Substitutions in a nanobody designed against a Clostridium DUF3006 domain-containing protein

Target sequence: MRRSYIVDRIEGSFAVCEEEDGTMENISLEKIKGDIRDGVILLETCKGYFRVDEEKTREREKEVQDFMKGMWSDEE

Starting nanobody, numbered sequentially along the chain: QVQLQESGGGLVQPGGSLRLSCAASGRSVSLSVVSWFRQAPGKEREFVAVASFLYGRTFYADSVQGRFTVSRDDAKNTVYLQMNSLKPEDTAVYYCAILDFSIGSEGKIYWGQGTQVTVSS

Backbone model:
């Protein structure tokens, strides 16, 4: 079973992340592989380590942008 | 449970300024799409502004462009609408709305209860 997190922000040596149920968790940067930045999706790998999933990150950004396009239409 | 509370409305003279606040709980505003709408008496609700802070996109209605600015305070999980150079036409109830795009979210829209802004001599 794969767990996913989204990085909210970087604070010192930790990424402040949101889990699927909306709870926040701090994940040490040393446990994360990849280009860590706000908005990236992390996948838990074996042994409690994580990696940045660039493909899922791009997919989520597109979902958000598509939804934003619908917000300012009164027509629905 | 996502909850939104607007505040900062009031009575102000033309040319004045107000800052509206939208305090959120239950979800991070930085991970969400946040929007402001307003509704004047006898009119339909109209778009004011929308922002995705995570992806750095913000849009304003033409009628408020250059006068209104959206910002946030992550430590307080609060979104602001700074309203400058207010005109009587800006009189309305202002609503914040948050679209929750957290992982596992259904993409639900959550509305505040509104705050009254009145611009009058």

All structures here were modeled, and every effect on binding is a prediction drawn from them, not a measurement.

Trial 1. L54→P and Y55→N in CDR2 were combined with L99→P in CDR3. The starting design had no reliable docked position, so no contacts could be assigned to the old residues. Predicted binding was weaker, and the position stayed uncertain. Proline may have constrained the loops unfavorably, but there were no contacts to support an explanation.

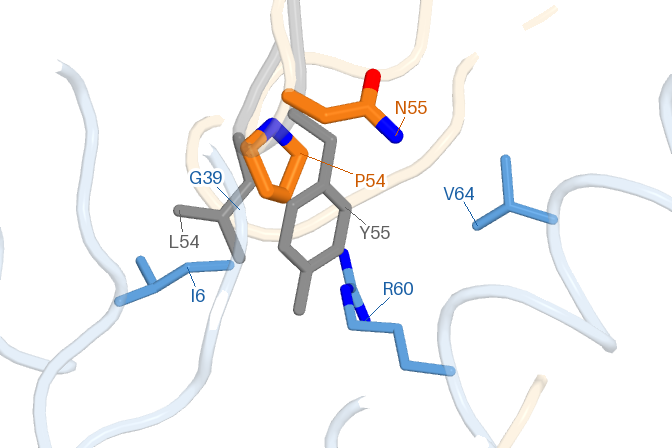
L54→P and Y55→N near target I6, G39, R60 and V64, with the old binder overlaid on the new pose (old side chains gray, new ones orange, target residues blue). Each close-up shows one of several predicted models, with close polar atoms joined by dashes; the text counts only contacts that most of the models share.

Trial 2. Y55→L and F101→L (CDR3) replaced aromatic residues of the starting design, neither of which had a defined partner. Predicted binding was essentially unchanged. The model still could not place the nanobody with confidence, and the starting design remained the current lead.

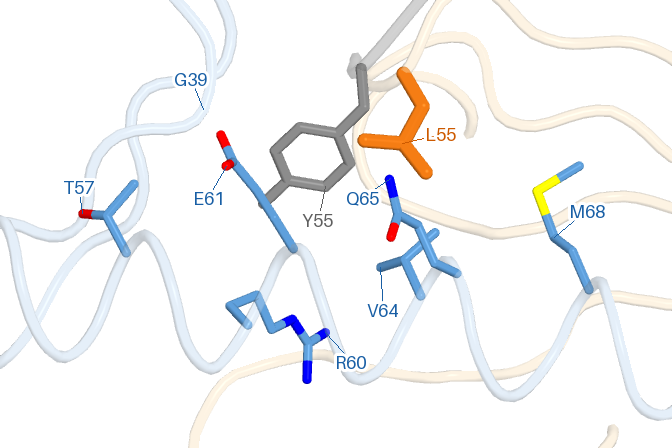
Y55→L near target G39, R60, E61 and V64.

Trial 3. S30→R in CDR1 accompanied F101→L and S102→P in CDR3, again at positions without established contacts. Predicted affinity rose, a defined interface emerged, and this design became the current lead. R30 formed salt bridges with target D8 and D38 and hydrogen-bonded to the D8 backbone. L101 lay against target F67 and made a backbone hydrogen bond to target R60, which P102 only grazed. Arginine plausibly anchored CDR1 on the acidic patch, although its effect was not isolated.

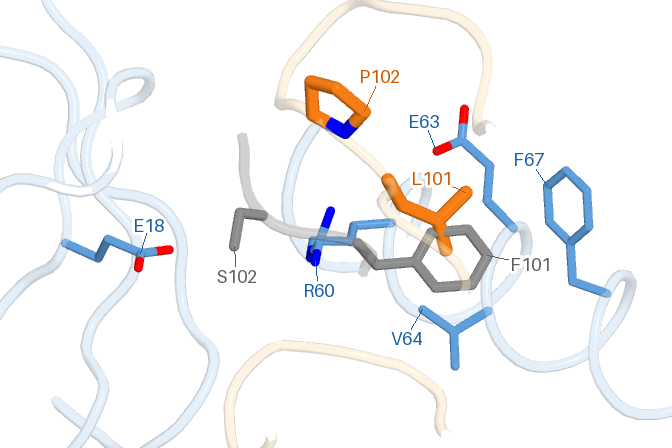
F101→L and S102→P near target E18, R60, V64 and F67.

Trial 4. Y55→F and F59→K altered CDR2. Y55 had hydrogen-bonded to the target G39 backbone and touched G39, E61 and V64, while F59 had rested on target M68 and W72. Predicted binding held steady, and neither substitution was kept. F55, lacking the hydroxyl, retained only E61 and V64, and K59 retained W72. New hydrogen bonds from binder R27 and S28 may have offset the losses.

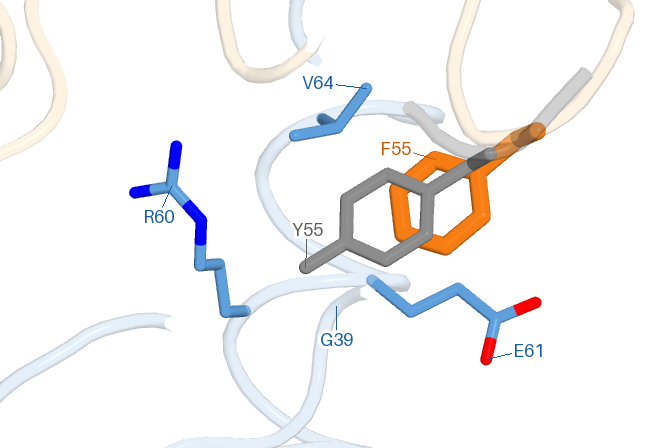
Y55→F near target G39, R60, E61 and V64.

Trial 5. L31→T (CDR1), L54→I and L101→Y were tested together. L31 had contacted target I6, D8 and E18; L54, target D38 and G39; and L101, target R60 and F67. Predicted affinity barely moved, and the current lead stood. T31 kept I6 and D8 and hydrogen-bonded to E18, while I54 added D8. Y101 preserved the backbone bond to R60 but exchanged F67 for target E63. These appeared to be roughly even trades.

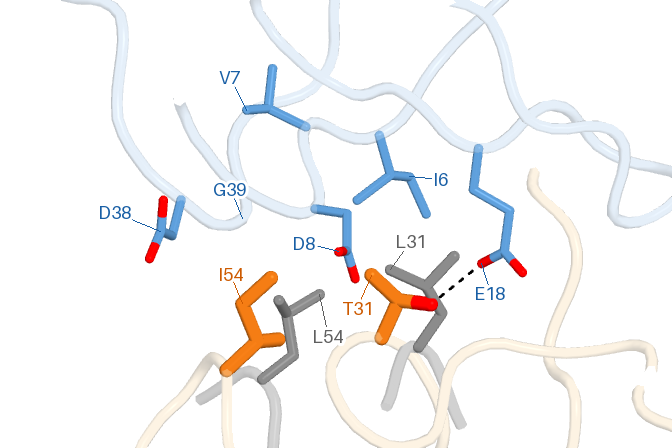
L31→T and L54→I near target I6, D8, E18, D38 and G39.

Trial 6. V33→W enlarged a CDR1 residue that touched target M68, and L54→V shortened the residue beside target D38 and G39. Predicted binding was reduced, and no dependable pose remained. Tryptophan was possibly too bulky to fit against the target helix bearing M68, but the substitutions were not tested separately.

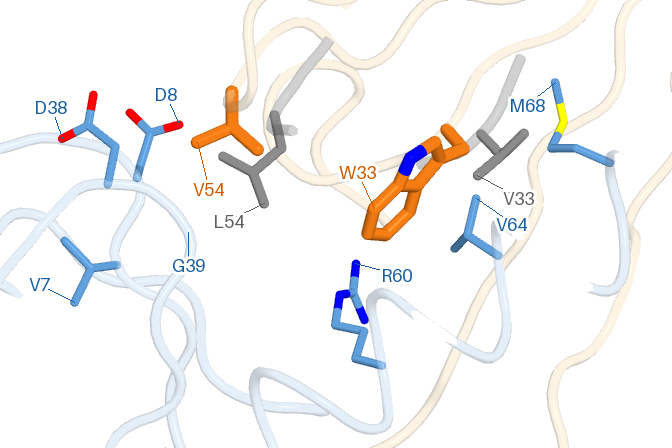
L54→V and V33→W near target D38, G39, V64 and M68.

Trial 7. V33→A, V50→D (CDR2) and F59→Y changed residues that all contacted target M68, with V50 and F59 also reaching target W72. Predicted affinity fell, and the nanobody's placement became uncertain. Removing nonpolar surface and putting a carboxylate against methionine and tryptophan probably worked against this hydrophobic patch.

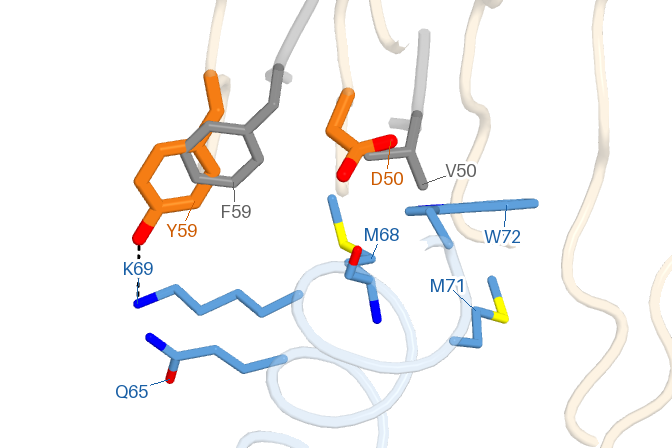
V50→D and F59→Y near target M68, M71 and W72.

Trial 8. R27→E (CDR1) was combined with V50→I and R57→N (CDR2). R27 had formed a salt bridge with target E18 while lying near the like-charged target R60. V50 had touched target M68 and W72, and R57 had touched M68. Predicted binding was about the same, so the set was not adopted. E27 had no stable contact, I50 met target M68 and M71, and N57 kept M68. Binder F47 lost M71. The salt bridge seemed dispensable, perhaps because a repulsion disappeared with it.

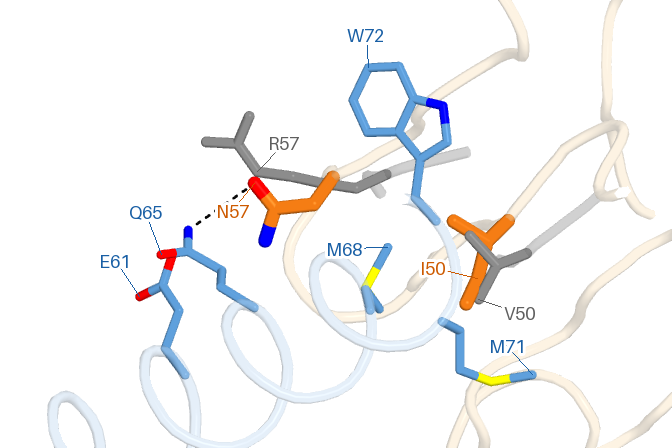
V50→I and R57→N near target Q65, M68, M71 and W72.

Trial 9. S52→K and F59→V replaced CDR2 residues that lay on target M68 and, for F59, also W72. The result was weaker predicted binding, with no reliable pose. Since position 59 had tolerated lysine in trial 4, a long, charged side chain at position 52 was a plausible cause, though valine may also have contributed.

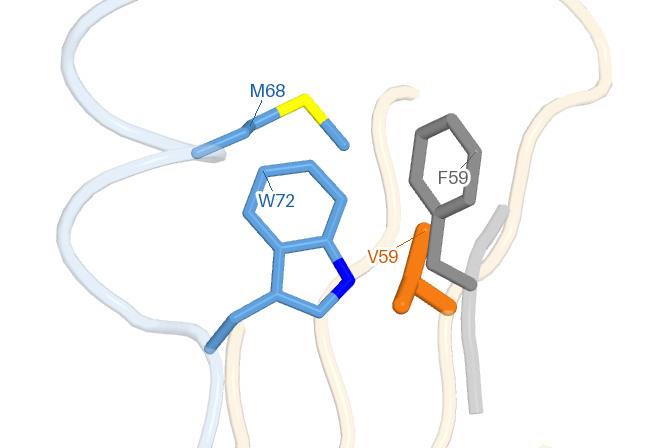
F59→V near target M68 and W72.

Trial 10. S35→R (CDR1) and L101→R introduced positive charges where serine had touched target M71 and leucine had engaged target F67 and R60. Predicted binding was reduced, and the interface could no longer be defined. Both arginines would have faced nonpolar helix residues, and R101 might also have been repelled by target R60.

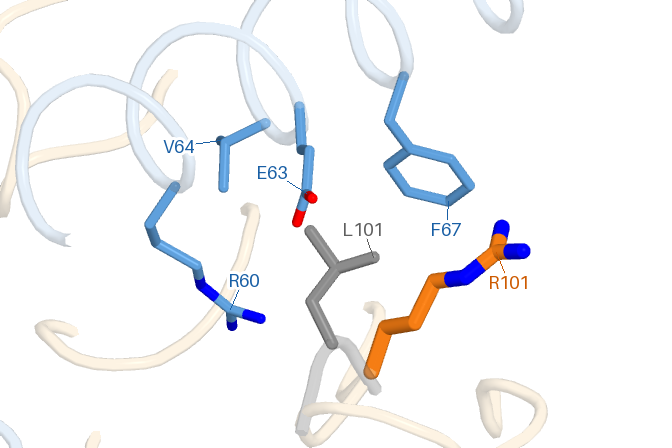
L101→R near target R60, E63, V64 and F67.

Trial 11. V33→I was joined by D100→V and I103→L in CDR3. V33 had touched target M68, D100 had no lasting contact, and I103 had covered target S4, Y5, I6, E20 and I41. Predicted binding was improved, and all three substitutions entered the current lead. I33 extended to target V64, and L103 added target R60 to the existing partners. V100 remained out of contact. Slightly fuller aliphatic packing may have helped, as might removal of a negative charge facing an acidic target.

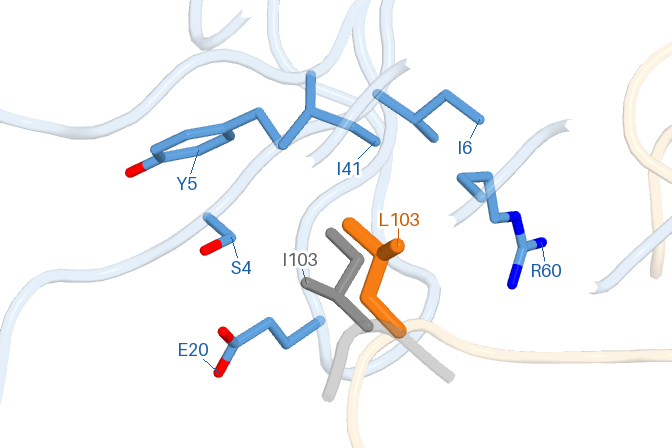
I103→L near target S4, Y5, I6, E20, I41 and R60.

Trial 12. Y55→T and L103→Y were paired. Y55 had bonded to the target G39 backbone and lain along target R60, E61 and V64; L103 had touched target S4, Y5, I6, E20, I41 and R60. Predicted affinity fell. T55 made no persistent contact, whereas Y103 lost only R60 and gained a hydrogen bond to the target E18 backbone. Threonine was probably too short to reach the helix, and binder R57 also lost target M68.

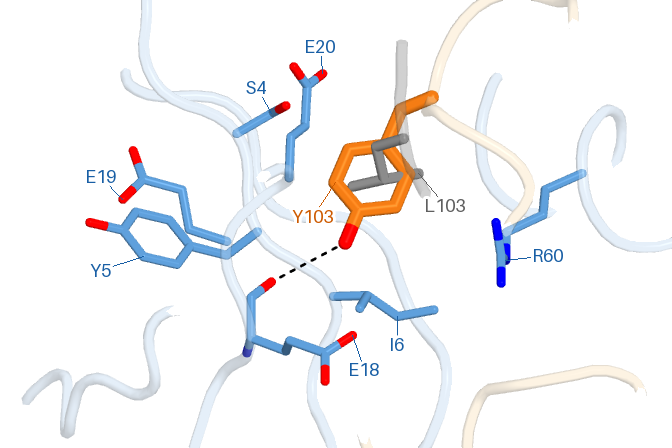
L103→Y near target S4, Y5, I6, E18 and E20.

Trial 13. L31→Y, S35→D and S52→W replaced residues that contacted, respectively, target D8, E18 and M24; target M71; and target M68. Predicted binding was far weaker, and the model gave no trustworthy pose. The large rings may have crowded the interface while aspartate put a charge against methionine, but their shares could not be separated.

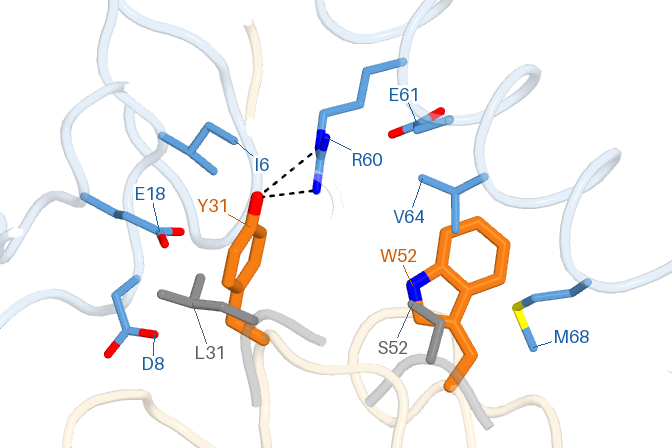
L31→Y and S52→W near target I6, D8, E18 and M68.

Trial 14. Y55→D and L103→V shortened the tyrosine spanning target G39 and the helix, and the leucine on the target strand around I6. Predicted binding was reduced. D55 had no stable partner, and V103 kept only target S4, I6 and I41. Both side chains likely covered too little surface, and aspartate was poorly suited to the neighborhood of target E61.

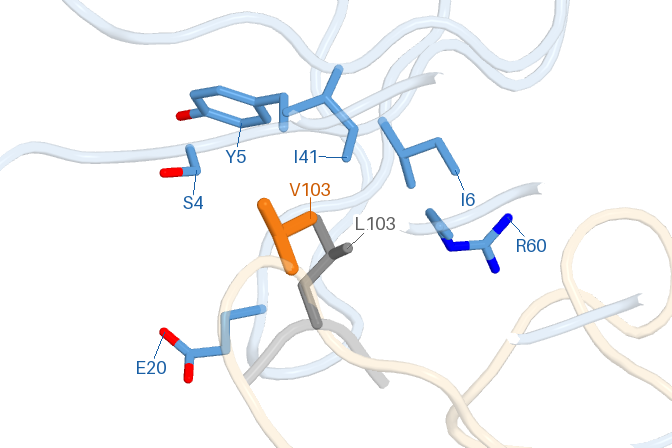
L103→V near target S4, Y5, I6, E20 and I41.

Trial 15. P102→L and G107→P changed CDR3, where P102 had only brushed target E20 and R60 and G107 had no consistent contact. This pair gave stronger predicted binding and was carried forward. L102 settled against target D21 and G22, and P107 against target F67. Both added packing at underused positions, and proline may also have stiffened the loop.

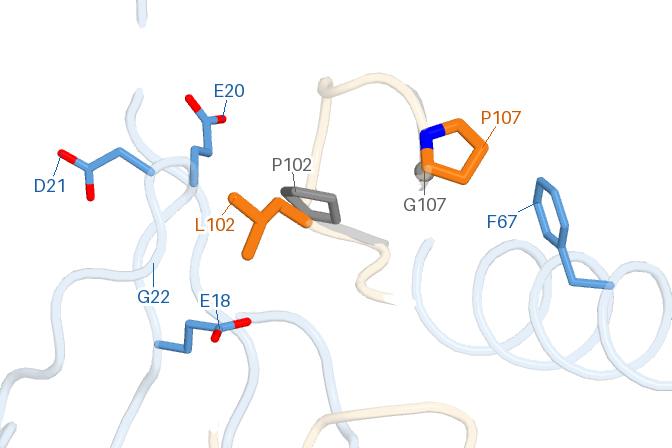
P102→L and G107→P near target E20, D21, G22 and F67.

Trial 16. R30→K and L103→F preserved charge and hydrophobicity, respectively. R30 had bridged target D8 and D38, and L103 had touched target S4, Y5, I6, E20, I41 and R60. Predicted affinity nevertheless fell. K30 kept the D38 salt bridge and the bond to the D8 backbone but lost the D8 salt bridge, while F103 lost Y5 and R60. Arginine's broad guanidinium group probably served both aspartates better than lysine could, though the ring may also have fitted less well.

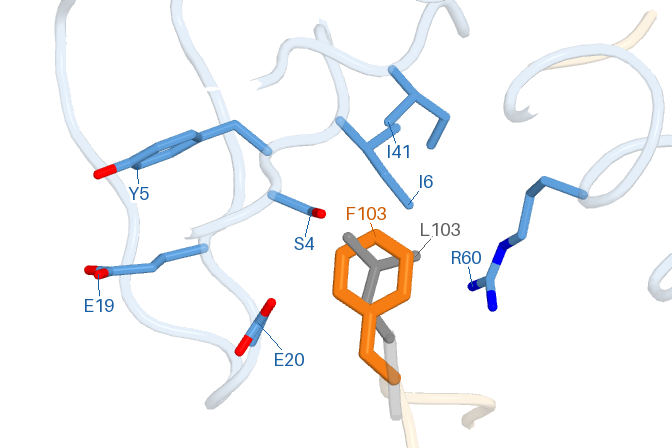
L103→F near target S4, Y5, I6, E20 and R60.

Trial 17. S32→D changed a CDR1 residue without a steady partner, and L54→A trimmed one that touched target I6, D8, D38 and G39. Predicted binding was improved, and this design became the current lead. D32 sat near the like-charged target E18 and A54 scarcely reached D38, so their own contacts did not explain the gain. Elsewhere, binder S28 gained a hydrogen bond to D8 and R30 packed against target D8 and R9, while L31 lost target M24 and L103 lost target I41 and R60. CDR1 may have settled more favorably.

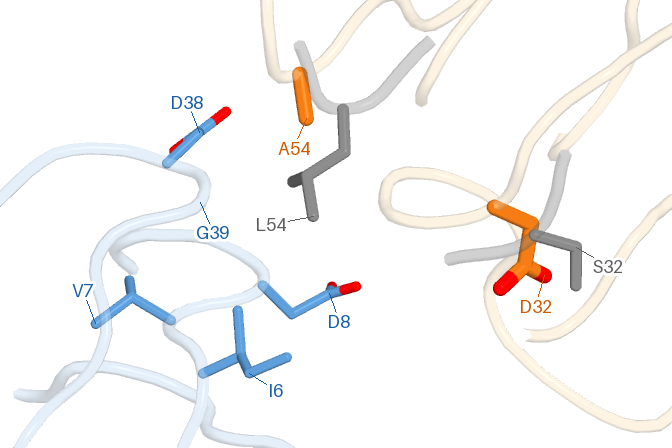
L54→A and S32→D near target I6, D8, D38 and G39.

Trial 18. L31→W and Y55→H replaced the leucine on target I6, V7, D8 and E18 and the tyrosine on target G39, R60, E61 and V64. Predicted affinity fell sharply. W31 bonded to the D8 backbone but left I6, V7 and E18 for target D38 and G39, and binder R30 lost its D8 salt bridge. H55 retained only E61 and V64. Because F55 had kept the same partners without evident cost, disruption by tryptophan was the likelier cause.

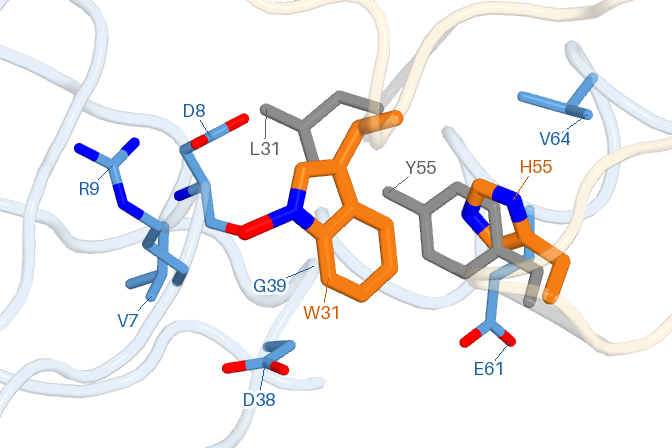
L31→W and Y55→H near target D8, D38, G39, E61 and V64.

Trial 19. L31→F, F59→K and G104→S (CDR3) were combined. L31 had lain on target I6, V7, D8 and E18, F59 on target M68 and W72, and G104 had shared a backbone hydrogen bond with target E20. Predicted binding was much weaker. S104 still bonded to E20, and K59 barely reached W72. F31 shifted toward target D38 and G39, and binder R30 again lost its D8 salt bridge. Every design with an aromatic residue at 31 had suffered a large predicted loss, which suggested a size limit, although none tested it alone.

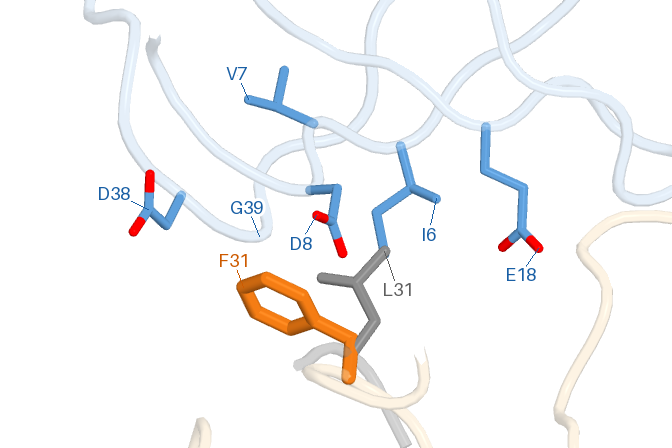
L31→F near target I6, D8, E18, D38 and G39.

The design from trial 17 was the best overall, with a confidently modeled interface and far stronger predicted binding than the start. It carried S30→R, S32→D, V33→I, L54→A, D100→V, F101→L, S102→L (by way of proline), I103→L and G107→P.

Final sequence: QVQLQESGGGLVQPGGSLRLSCAASGRSVRLDIVSWFRQAPGKEREFVAVASFAYGRTFYADSVQGRFTVSRDDAKNTVYLQMNSLKPEDTAVYYCAILVLLLGSEPKIYWGQGTQVTVSS

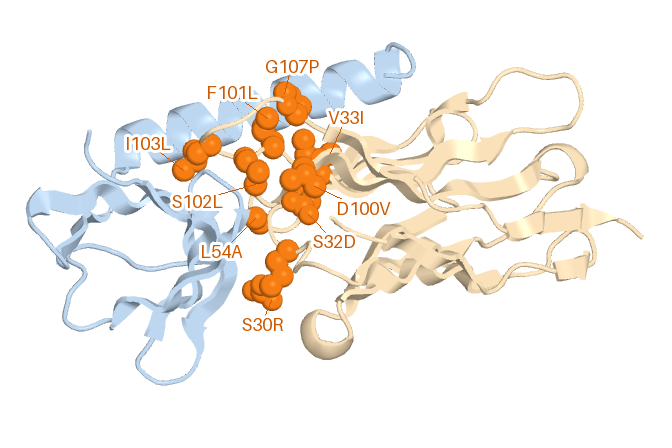
The final complex, with the target pale blue, the nanobody pale orange and side chains that differ from the start as orange spheres.

On the target's strands and adjoining loops, the predictions favored arginine at binder position 30 to pair with target D8 and D38, and a compact residue at 31 against target I6 and E18. They also favored leucines at 102 and 103, beside the backbone bond from binder G104 to target E20. Along the target helix, they favored largely nonpolar packing on V64, F67, M68, M71 and W72, supplied by binder I33, F47, V50, F59, L99, L101 and P107. Position 55 was best served by tyrosine or phenylalanine, and alanine sufficed at 54. Judging from combined substitutions, the features to avoid were aromatics at 31, short polar residues at 55, tryptophan at 33 or 52, and charges at 35, 50, 52 or 101 facing the hydrophobic helix surface.